Side-chain changes in a minibinder against ATP synthase subunit delta

The helical site on ATP synthase subunit delta from Coxiellaceae poses a problem of mixed chemistry. Isoleucine, leucine and valine side chains lie close to lysine, arginine, glutamate and histidine, so a binder has to cover greasy surface while accommodating polar and charged neighbours. All structures and binding outcomes described here were computed, and none came from an assay.

Target sequence: MTFNVVQYFTLSRPYAQALFIEAKESRQLNFWLKTLHVLSILIEHRSIIAIVRNPSIPNEKVKNILLKLLSEIKLEADSLLEEKLGNFLRLLINKRKLILLPSITLLYKNLLNSSRKILEATVVSAILLNNNQKNNIKKKLEKRFNTRIKLKTAIDESLVGGGVIYVGDWVMDGSIKGKIARLSENLKEA

Starting minibinder, 88 residues: MSEEERKKRLELREKIFKALDNVFDELAELYEEGGKDPEEFFKAFAPPTLKPILEIAEDNPELGKRYYEEAKERFDEAIERAKKRRRR

Computed backbone of the complex, before any changes:
């Protein structure tokens, strides 16, 4: 038995909520889930927790070893995400809250699971989509919205050429041939 | 659990083991700065570090054996370095 994560829920909730809001706004929900998961494993490691709890060890050295461990694990991150990660660690280290990481991770997962609804996406097209086209659209929409997509297709022959994608209130209207090409290109780039 | 999800979990366990191995000397040095002797570091480091190796070995015995041998070499070297530092 490692940590009593329930004992720390009240202290951890503000950190989990603030991080979830930031991750949702930046569309990096899965990156932070992986990062928190790795951090919670690391902080439960006896040699790491001993360093974290020892007041004789400078905060900067604790931060540096954690950042080096995360770098060695090669979590995919751009420079902005690396800066945000450093700021998050610095906050927890300076507040002596690294021991909350397992509880923060569990609360973050709960927030993510609560926000993860199956979003229905409807693709209205003039032509029947094959399974590969459906799967590519589904995967790109899932990446864009960071949520599971139940893809529905419909044929509307009144569309001269093109398609329209509906996801909740979001609409991508590619009802002409050039818009279909732009739609396909935008999904590739997203 | 899908085959893709299981593969991703194995890859993560390998990355964690390699990361811990790569910072072994730095962790040992931090322990000494914190007033701990090398034996306490070894006792804190070795058991939880070996667990990912066992998980790897269940899927890929040759890879698990290779990582075990690497970890053993690192532990032996660190113990020898720690003994020398205590004699100074």
């Amino acid at each position: 038995m490692t940590f009593n994560v329930v004992q720390y829920f009240t202290l951890s909730r503000p950190y989990a909520q603030a991080l979830f809001i930031e991750a949702k706004e930046s569309r990096q929900l899965n990156f932070w889930l992986k990062t928190l998961h790795v951090l919670s494993i690391l902080i439960e490691h006896r040699s790491i927790i001993a360093i974290v709890r020892n007041p004789s060890i400078p905060n900067e050295k604790v931060k540096n070893i954690l950042l080096k461990l995360l770098s060695e694990i090669k979590l995919e991150a751009d420079s902005l995400l690396e800066e945000k990660l450093g700021n998050f660690l610095r906050l927890l280290i300076n507040k002596r809250k690294l021991i909350l990481l397992p509880s923060i991770t569990l609360l973050y997962k709960n927030l993510l699971n609560s926000s993860r609804k199956i979003l229905e996406a409807t693709v209205v097209s003039a032509i029947l989509l094959n399974n590969n086209q459906k799967n590519n659209i589904k995967k790109k929409l899932e990446k864009r919205f960071n949520t599971r997509i139940k893809l529905k297709t419909a044929i509307d022959e009144s569309l001269v050429g093109g398609g329209v994608i509906y996801v909740g209130d979001w609409v991508m209207d590619g009802s002409i041939k050039g818009k279909i090409a732009r739609l396909s290109e935008n999904l590739k780039e997203a | 659990m899908s085959e893709e999800e299981r593969k991703k979990r194995l890859e993560l366990r390998e990355k964690i083991f390699k990361a811990l191995d790569n910072v072994f000397d730095e962790l040992a040095e931090l322990y000494e700065e914190g007033g701990k002797d090398p034996e306490e570091f070894f006792k804190a480091f070795a058991p939880p570090t070996l667990k990912p190796i066992l998980e790897i070995a269940e899927d890929n015995p040759e890879l698990g054996k290779r990582y075990y041998e690497e970890a053993k070499e690192r532990f032996d070297e660190a113990i020898e370095r720690a003994k020398k530092r205590r004699r100074r």

In the starting model, the binder's first helix lay along target Ile41, Ile51, Ile65, Leu69 and Ile73, and its second helix met target His45, Arg46 and Ser47. Each mutant was built from and compared with the reference, meaning the best design up to that point. All mutations were in the binder.

E26W/Y31S/K36N was far less likely to bind than the starting design, by the model, and could not be placed reliably on the target. Binder Glu26 had lain against target Ile65 and formed a salt bridge with Lys68, while binder Tyr31 had covered target Ala50. Binder Lys36, in a loop, had only grazed target Asn54. Losing both a charge pair and an aromatic contact was a plausible cause.

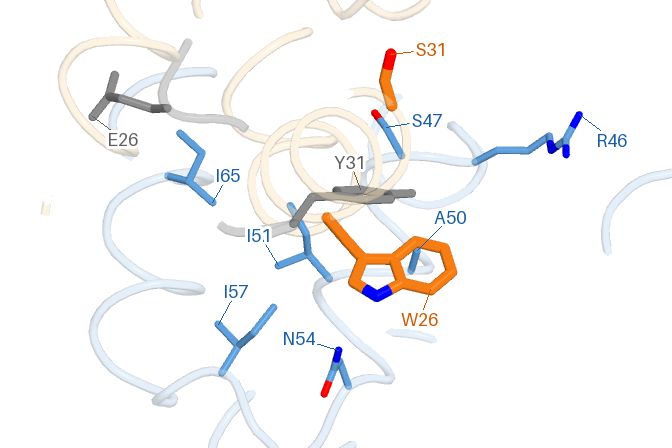
E26W and Y31S on the reference pose near target Ala50, Ile51 and Ile65, with old side chains gray, new ones orange and target residues blue. These views use one predicted model apiece and draw its polar contacts as dashes; the text follows the consensus of the predictions, so the two can differ.

L12I/V23D/E26V also made predicted binding much less likely, leaving no dependable pose. Binder Leu12 had been marginal, but Val23 had rested on target Lys68 and Leu69. Aspartate there would bring a charge against leucine, and valine at binder position 26 could not keep the salt bridge. Either might have contributed.

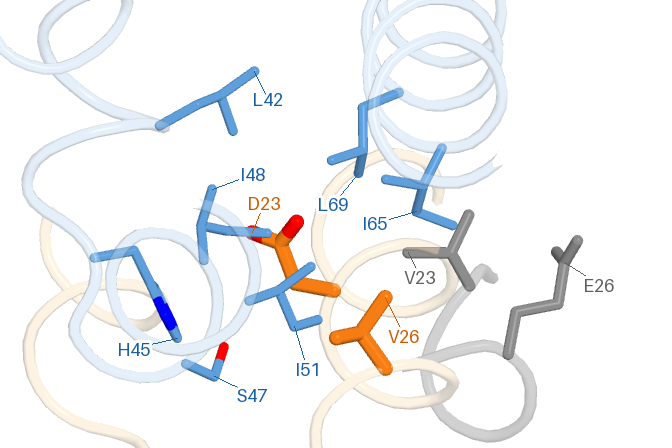
V23D and E26V on the reference pose, with target Ile48, Ile65 and Leu69.

With L20N alone, the modelled chance of binding fell steeply and the pose became uncertain. Binder Leu20, on the first helix, had packed against target His45. Asparagine is similar in size but polar, which suggested that this position needed a nonpolar surface.

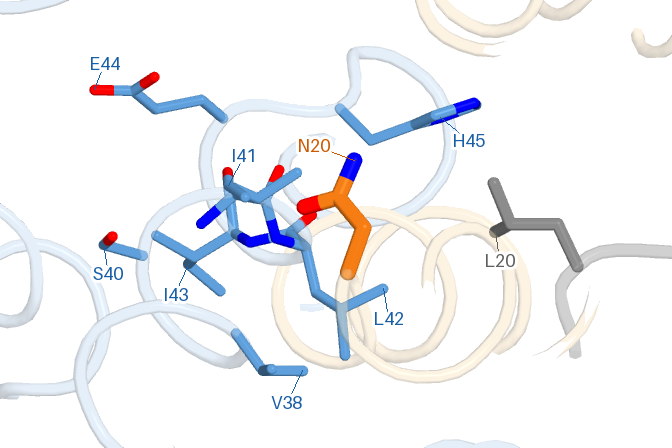
L20N on the reference pose, beside target Ile41, Leu42 and His45.

The model rated Y31E far less likely to bind and found no convincing placement. The ring of binder Tyr31 had lain on target Ala50, whose methyl group offers nothing to a carboxylate. Glutamate probably gave up that packing with no charge partner in return.

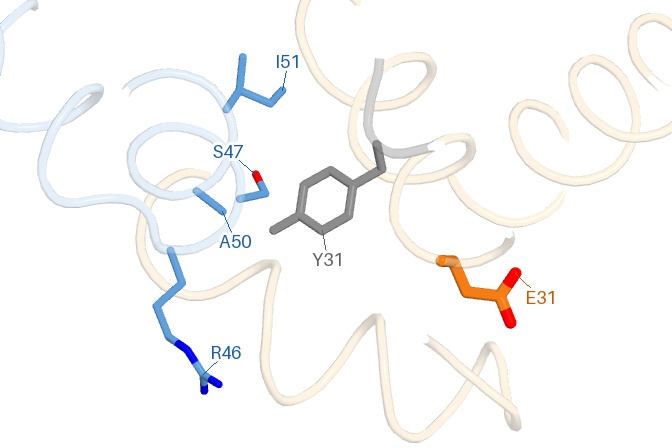
Y31E on the reference pose, near target Ser47, Ala50 and Ile51.

R13I/N22K was more likely to bind, by the model, and became the reference. Binder Asn22 had hydrogen-bonded to target Glu72; Lys22 kept the packing against that residue and formed a salt bridge with it. Binder Arg13 had only brushed target Ile41, and Ile13 made no consistent contact at this stage. The new charge pair was the more visible explanation, though neither mutation was tried alone.

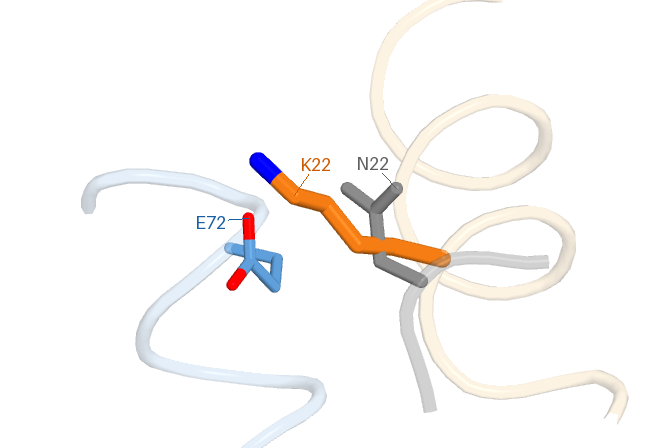
N22K next to target Glu72.

K15N/A19L left the binder much less likely to bind in the prediction, without a trustworthy pose. Binder Lys15 had packed on target Ile73, and Ala19 on Glu72 and Ile73. Asparagine lacks lysine's long hydrocarbon stem, and leucine may have been too large where a methyl group had sufficed.

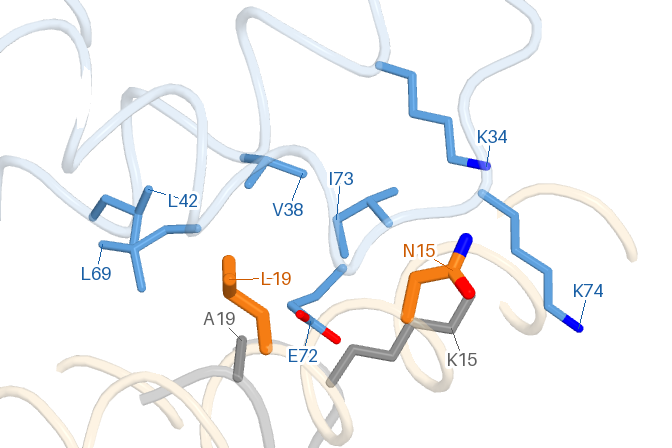
K15N and A19L, with target Leu69, Glu72 and Ile73.

For L30F/F41L/F45Y, computed binding was again far less likely, and no pose was well supported. Binder Leu30 had fitted among target Ile51, Ile57, Lys61 and Ile65, while binder Phe41 and Phe45 had leaned on target Ser47, the latter also on His45. The substitutions looked conservative, but a rigid ring at position 30 could have crowded its neighbours. The changes on the second helix could equally have been responsible.

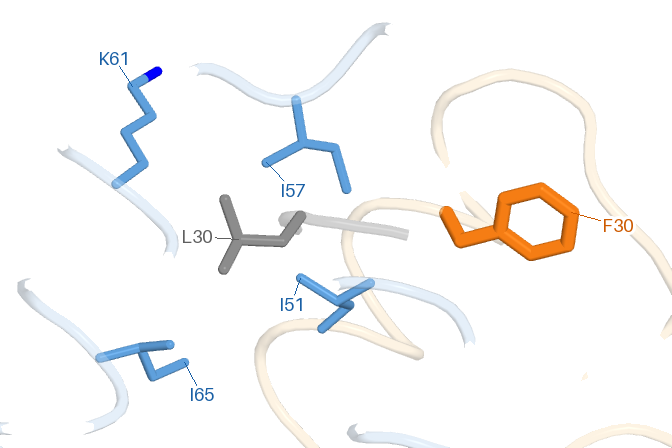
L30F on the reference pose, among target Ile51, Ile57, Lys61 and Ile65.

P48G was about as likely to bind as the reference, by the model, and was not kept. Binder Pro48 had packed on target His45. Glycine, which has the backbone NH that proline lacks, made a backbone hydrogen bond to that histidine instead, while binder Phe41 lost touch with target Ser47. The gain and losses apparently balanced.

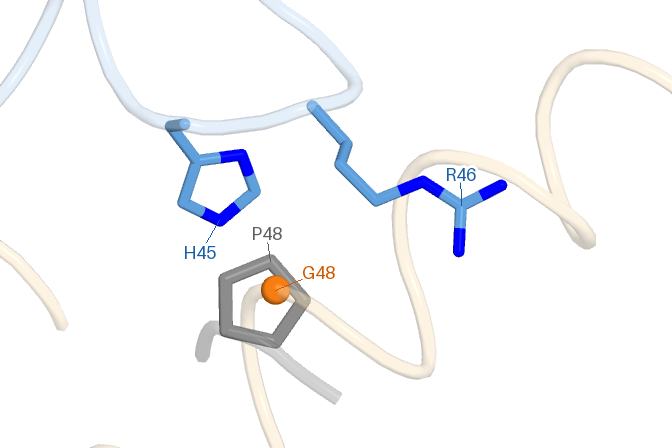
P48G beside target His45 and Arg46.

K22P/E26S/L27D sharply reduced the predicted likelihood of binding, and the model could not settle on a complex. The mutations removed the side chains that paired with target Glu72 and Lys68, and put a charge where binder Leu27 had met target Ile48, Ile51 and Ile65. Proline also tends to disrupt a helix, so several causes were possible.

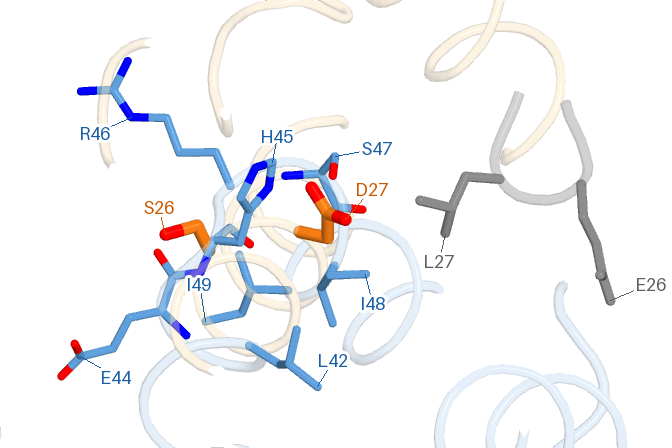
L27D and E26S on the reference pose, with target His45, Ser47 and Ile48.

E26G by itself was far less likely to bind in the model and yielded no reliable pose. Binder Glu26 had offered its stem to target Ile65 and its carboxylate to Lys68. Glycine supplies neither and can loosen a helix. Tryptophan, valine and serine had also lacked the charge, consistent with a role for the salt bridge, although those came with other mutations.

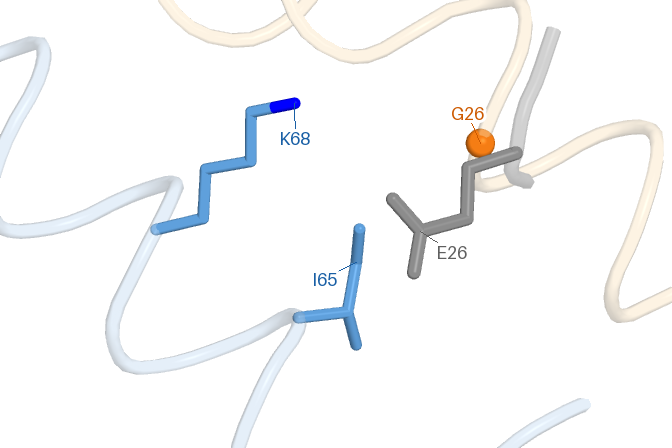
E26G near target Ile65 and Lys68.

G34A made binding more likely, by the model, and was carried forward. Binder Gly34 had made a backbone hydrogen bond to target Asn54, which Ala34 hardly reached. Binder Tyr31 traded its packing on target Ala50 for a hydrogen bond to the backbone of Ser47, and binder Leu27 and Glu33 stopped packing on target Ile48 and Lys61, respectively. These contacts did not explain the gain; alanine may have steadied this end of the first helix.

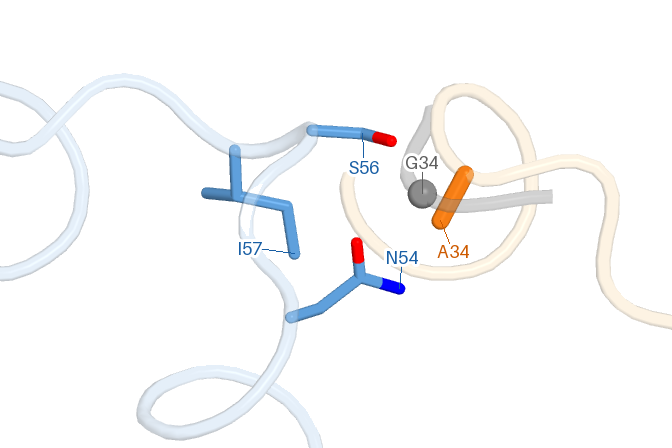
G34A with target Asn54, Ser56 and Ile57.

The model judged P47E/P48G/P52L more likely to bind, making it the new reference. Binder Pro47 and Pro52, on the second helix, had made no lasting target contact. Now Glu47 formed a salt bridge with target Arg46 and Leu52 packed on target His45, which Gly48 only skimmed. The first helix gained packing on target Val38 and Ile41, though binder Ala19 left target Leu69 and the Tyr31 hydrogen bond disappeared. Since P48G had been neutral alone, the benefit probably involved the other mutations.

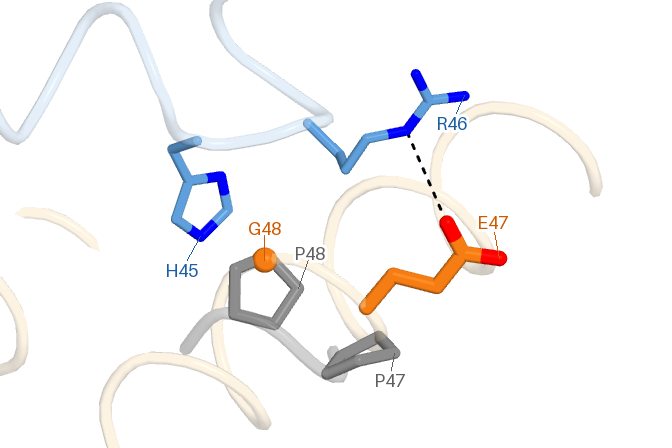
P47E and P48G alongside target His45 and Arg46.

Y31M/A44L was less likely to bind, by the model, and was set aside. Binder Met31 packed on target Ile51, whereas tyrosine had been back on Ala50. Binder Ala44 had sat against target Arg46 and Ser47, but Leu44 scarcely met Ser47. Some packing appeared elsewhere, yet binder Leu20 lost target His45 and Leu69. The bulkier residue at position 44 may have shifted the binder, though the methionine could have too.

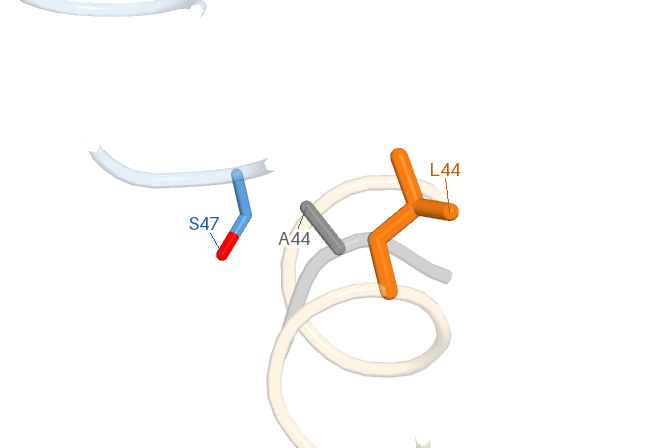
A44L near target Ser47, with the earlier binder laid onto the mutant's pose.

A19N/E33K brought a large drop in the predicted chance of binding. Binder Asn19 packed on target Leu69 and hydrogen-bonded to its backbone, replacing alanine's contact with Ile73. Binder Glu33 had formed a salt bridge with target Lys61; Lys33 made no steady contact, as might be expected between like charges. Binder Ala34 also lost a contact it had acquired with target Ile57. The new hydrogen bond evidently did not compensate.

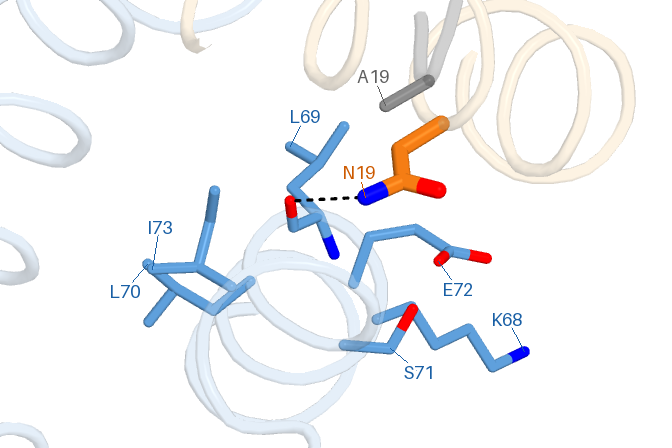
A19N with target Leu69, Glu72 and Ile73.

L27E alone was much less likely to bind, according to the model. Binder Leu27 had packed on target Ile51 and Ile65, whereas Glu27 formed a salt bridge with target Lys68 instead. Binder Arg9, Val23 and Tyr31 also lost packing contacts. A new salt bridge thus seemed a poor exchange for hydrophobic cover, especially with a lysine that binder Glu26 already engaged.

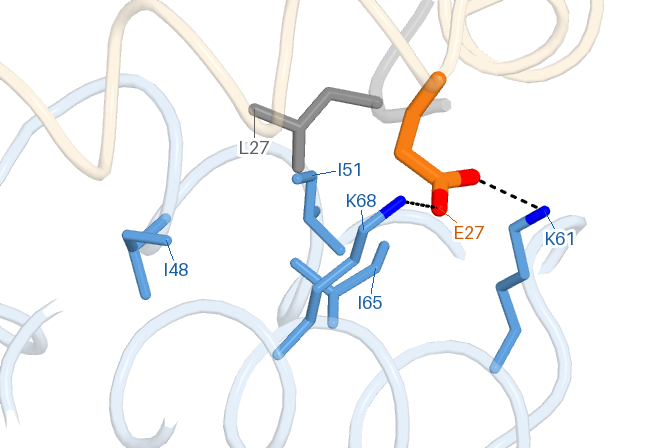
L27E among target Ile51, Ile65 and Lys68.

K15W/K22Y/E33N came out far less likely to bind in the computation, with no credible pose. Tyrosine and asparagine could not preserve the salt bridges to target Glu72 and Lys61, and tryptophan added bulk where binder Lys15 had lain on target Ile73. Their separate effects remained unknown.

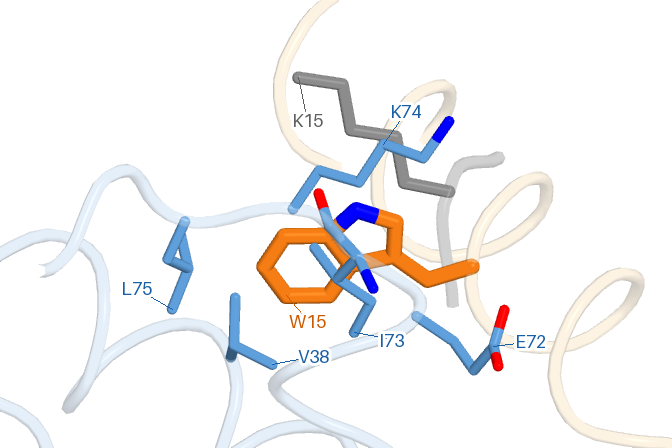
K15W on the reference pose, near target Val38, Glu72 and Ile73.

L12N/L27M/K51E was more likely to bind, by the model, and replaced the reference. Binder Lys51 had had no regular partner, but Glu51 joined Glu47 in pairing with target Arg46. Binder Met27 stayed nonpolar and held target Ile65, giving up Ile51, which binder Phe41 picked up. Binder Asn12 kept leucine's contact with target Val38 but not Lys34, and some packing on target His45, Ser47 and Ile65 was lost elsewhere. The charge reversal was an attractive explanation, but was not isolated.

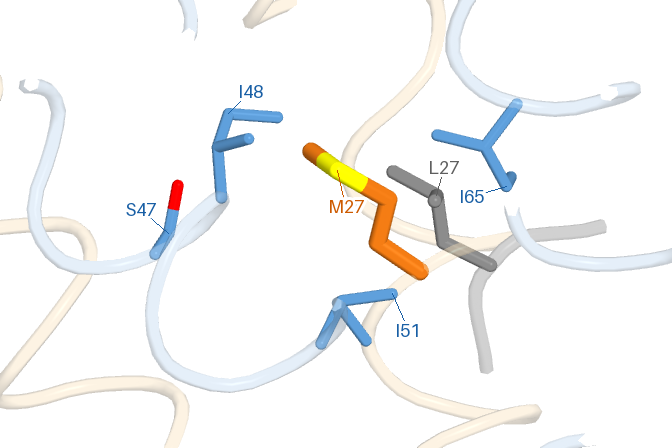
L27M with target Ile48, Ile51 and Ile65.

That mutant was the best design overall, carrying L12N/R13I/N22K/L27M/G34A/P47E/P48G/K51E/P52L. By the model, it was far more likely to bind than the starting design, and its interface was confidently predicted.

Final sequence: MSEEERKKRLENIEKIFKALDKVFDEMAELYEEAGKDPEEFFKAFAEGTLELILEIAEDNPELGKRYYEEAKERFDEAIERAKKRRRR

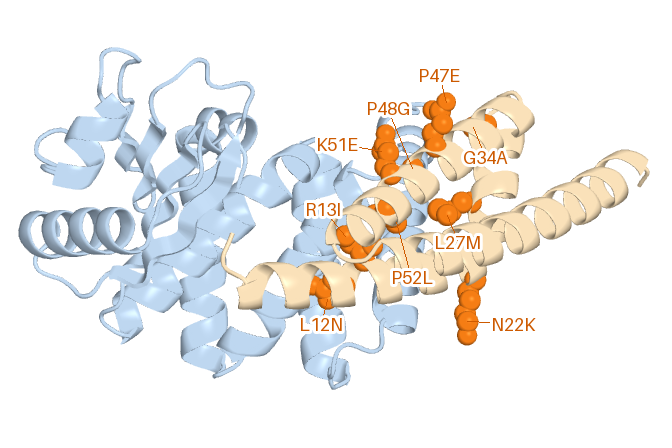
The whole final complex, with the target pale blue, the binder pale orange and side chains that differ from the start as orange spheres.

For this target, the predictions favored a nonpolar stripe along the binder's first helix: Ile16 on target Val38, Ile41 and Leu42; Leu20 on His45, Ile48 and Leu69; Val23 on Lys68 and Leu69; leucine or methionine at 27 on Ile65; Leu30 on Ile57 and Lys61; and Tyr31 on Ala50 and Ile51. On the second helix, Phe41 and Phe45 covered target Ser47, and Thr49 and Leu52 met target His45. Alanine was preferred to glycine at binder position 34 and remained at 19 and 44, where larger residues appeared only in poorer combined mutants.

Beside that stripe, the model favored complementary charges: binder Glu26 for target Lys68, binder Lys22 for target Glu72, and binder Glu47 and Glu51 for target Arg46, although only Glu26 was probed by a single mutation. The clearest things to avoid, by prediction, were a polar residue at binder position 20, an acid at 27 or 31, and stripping away the side chain of Glu26.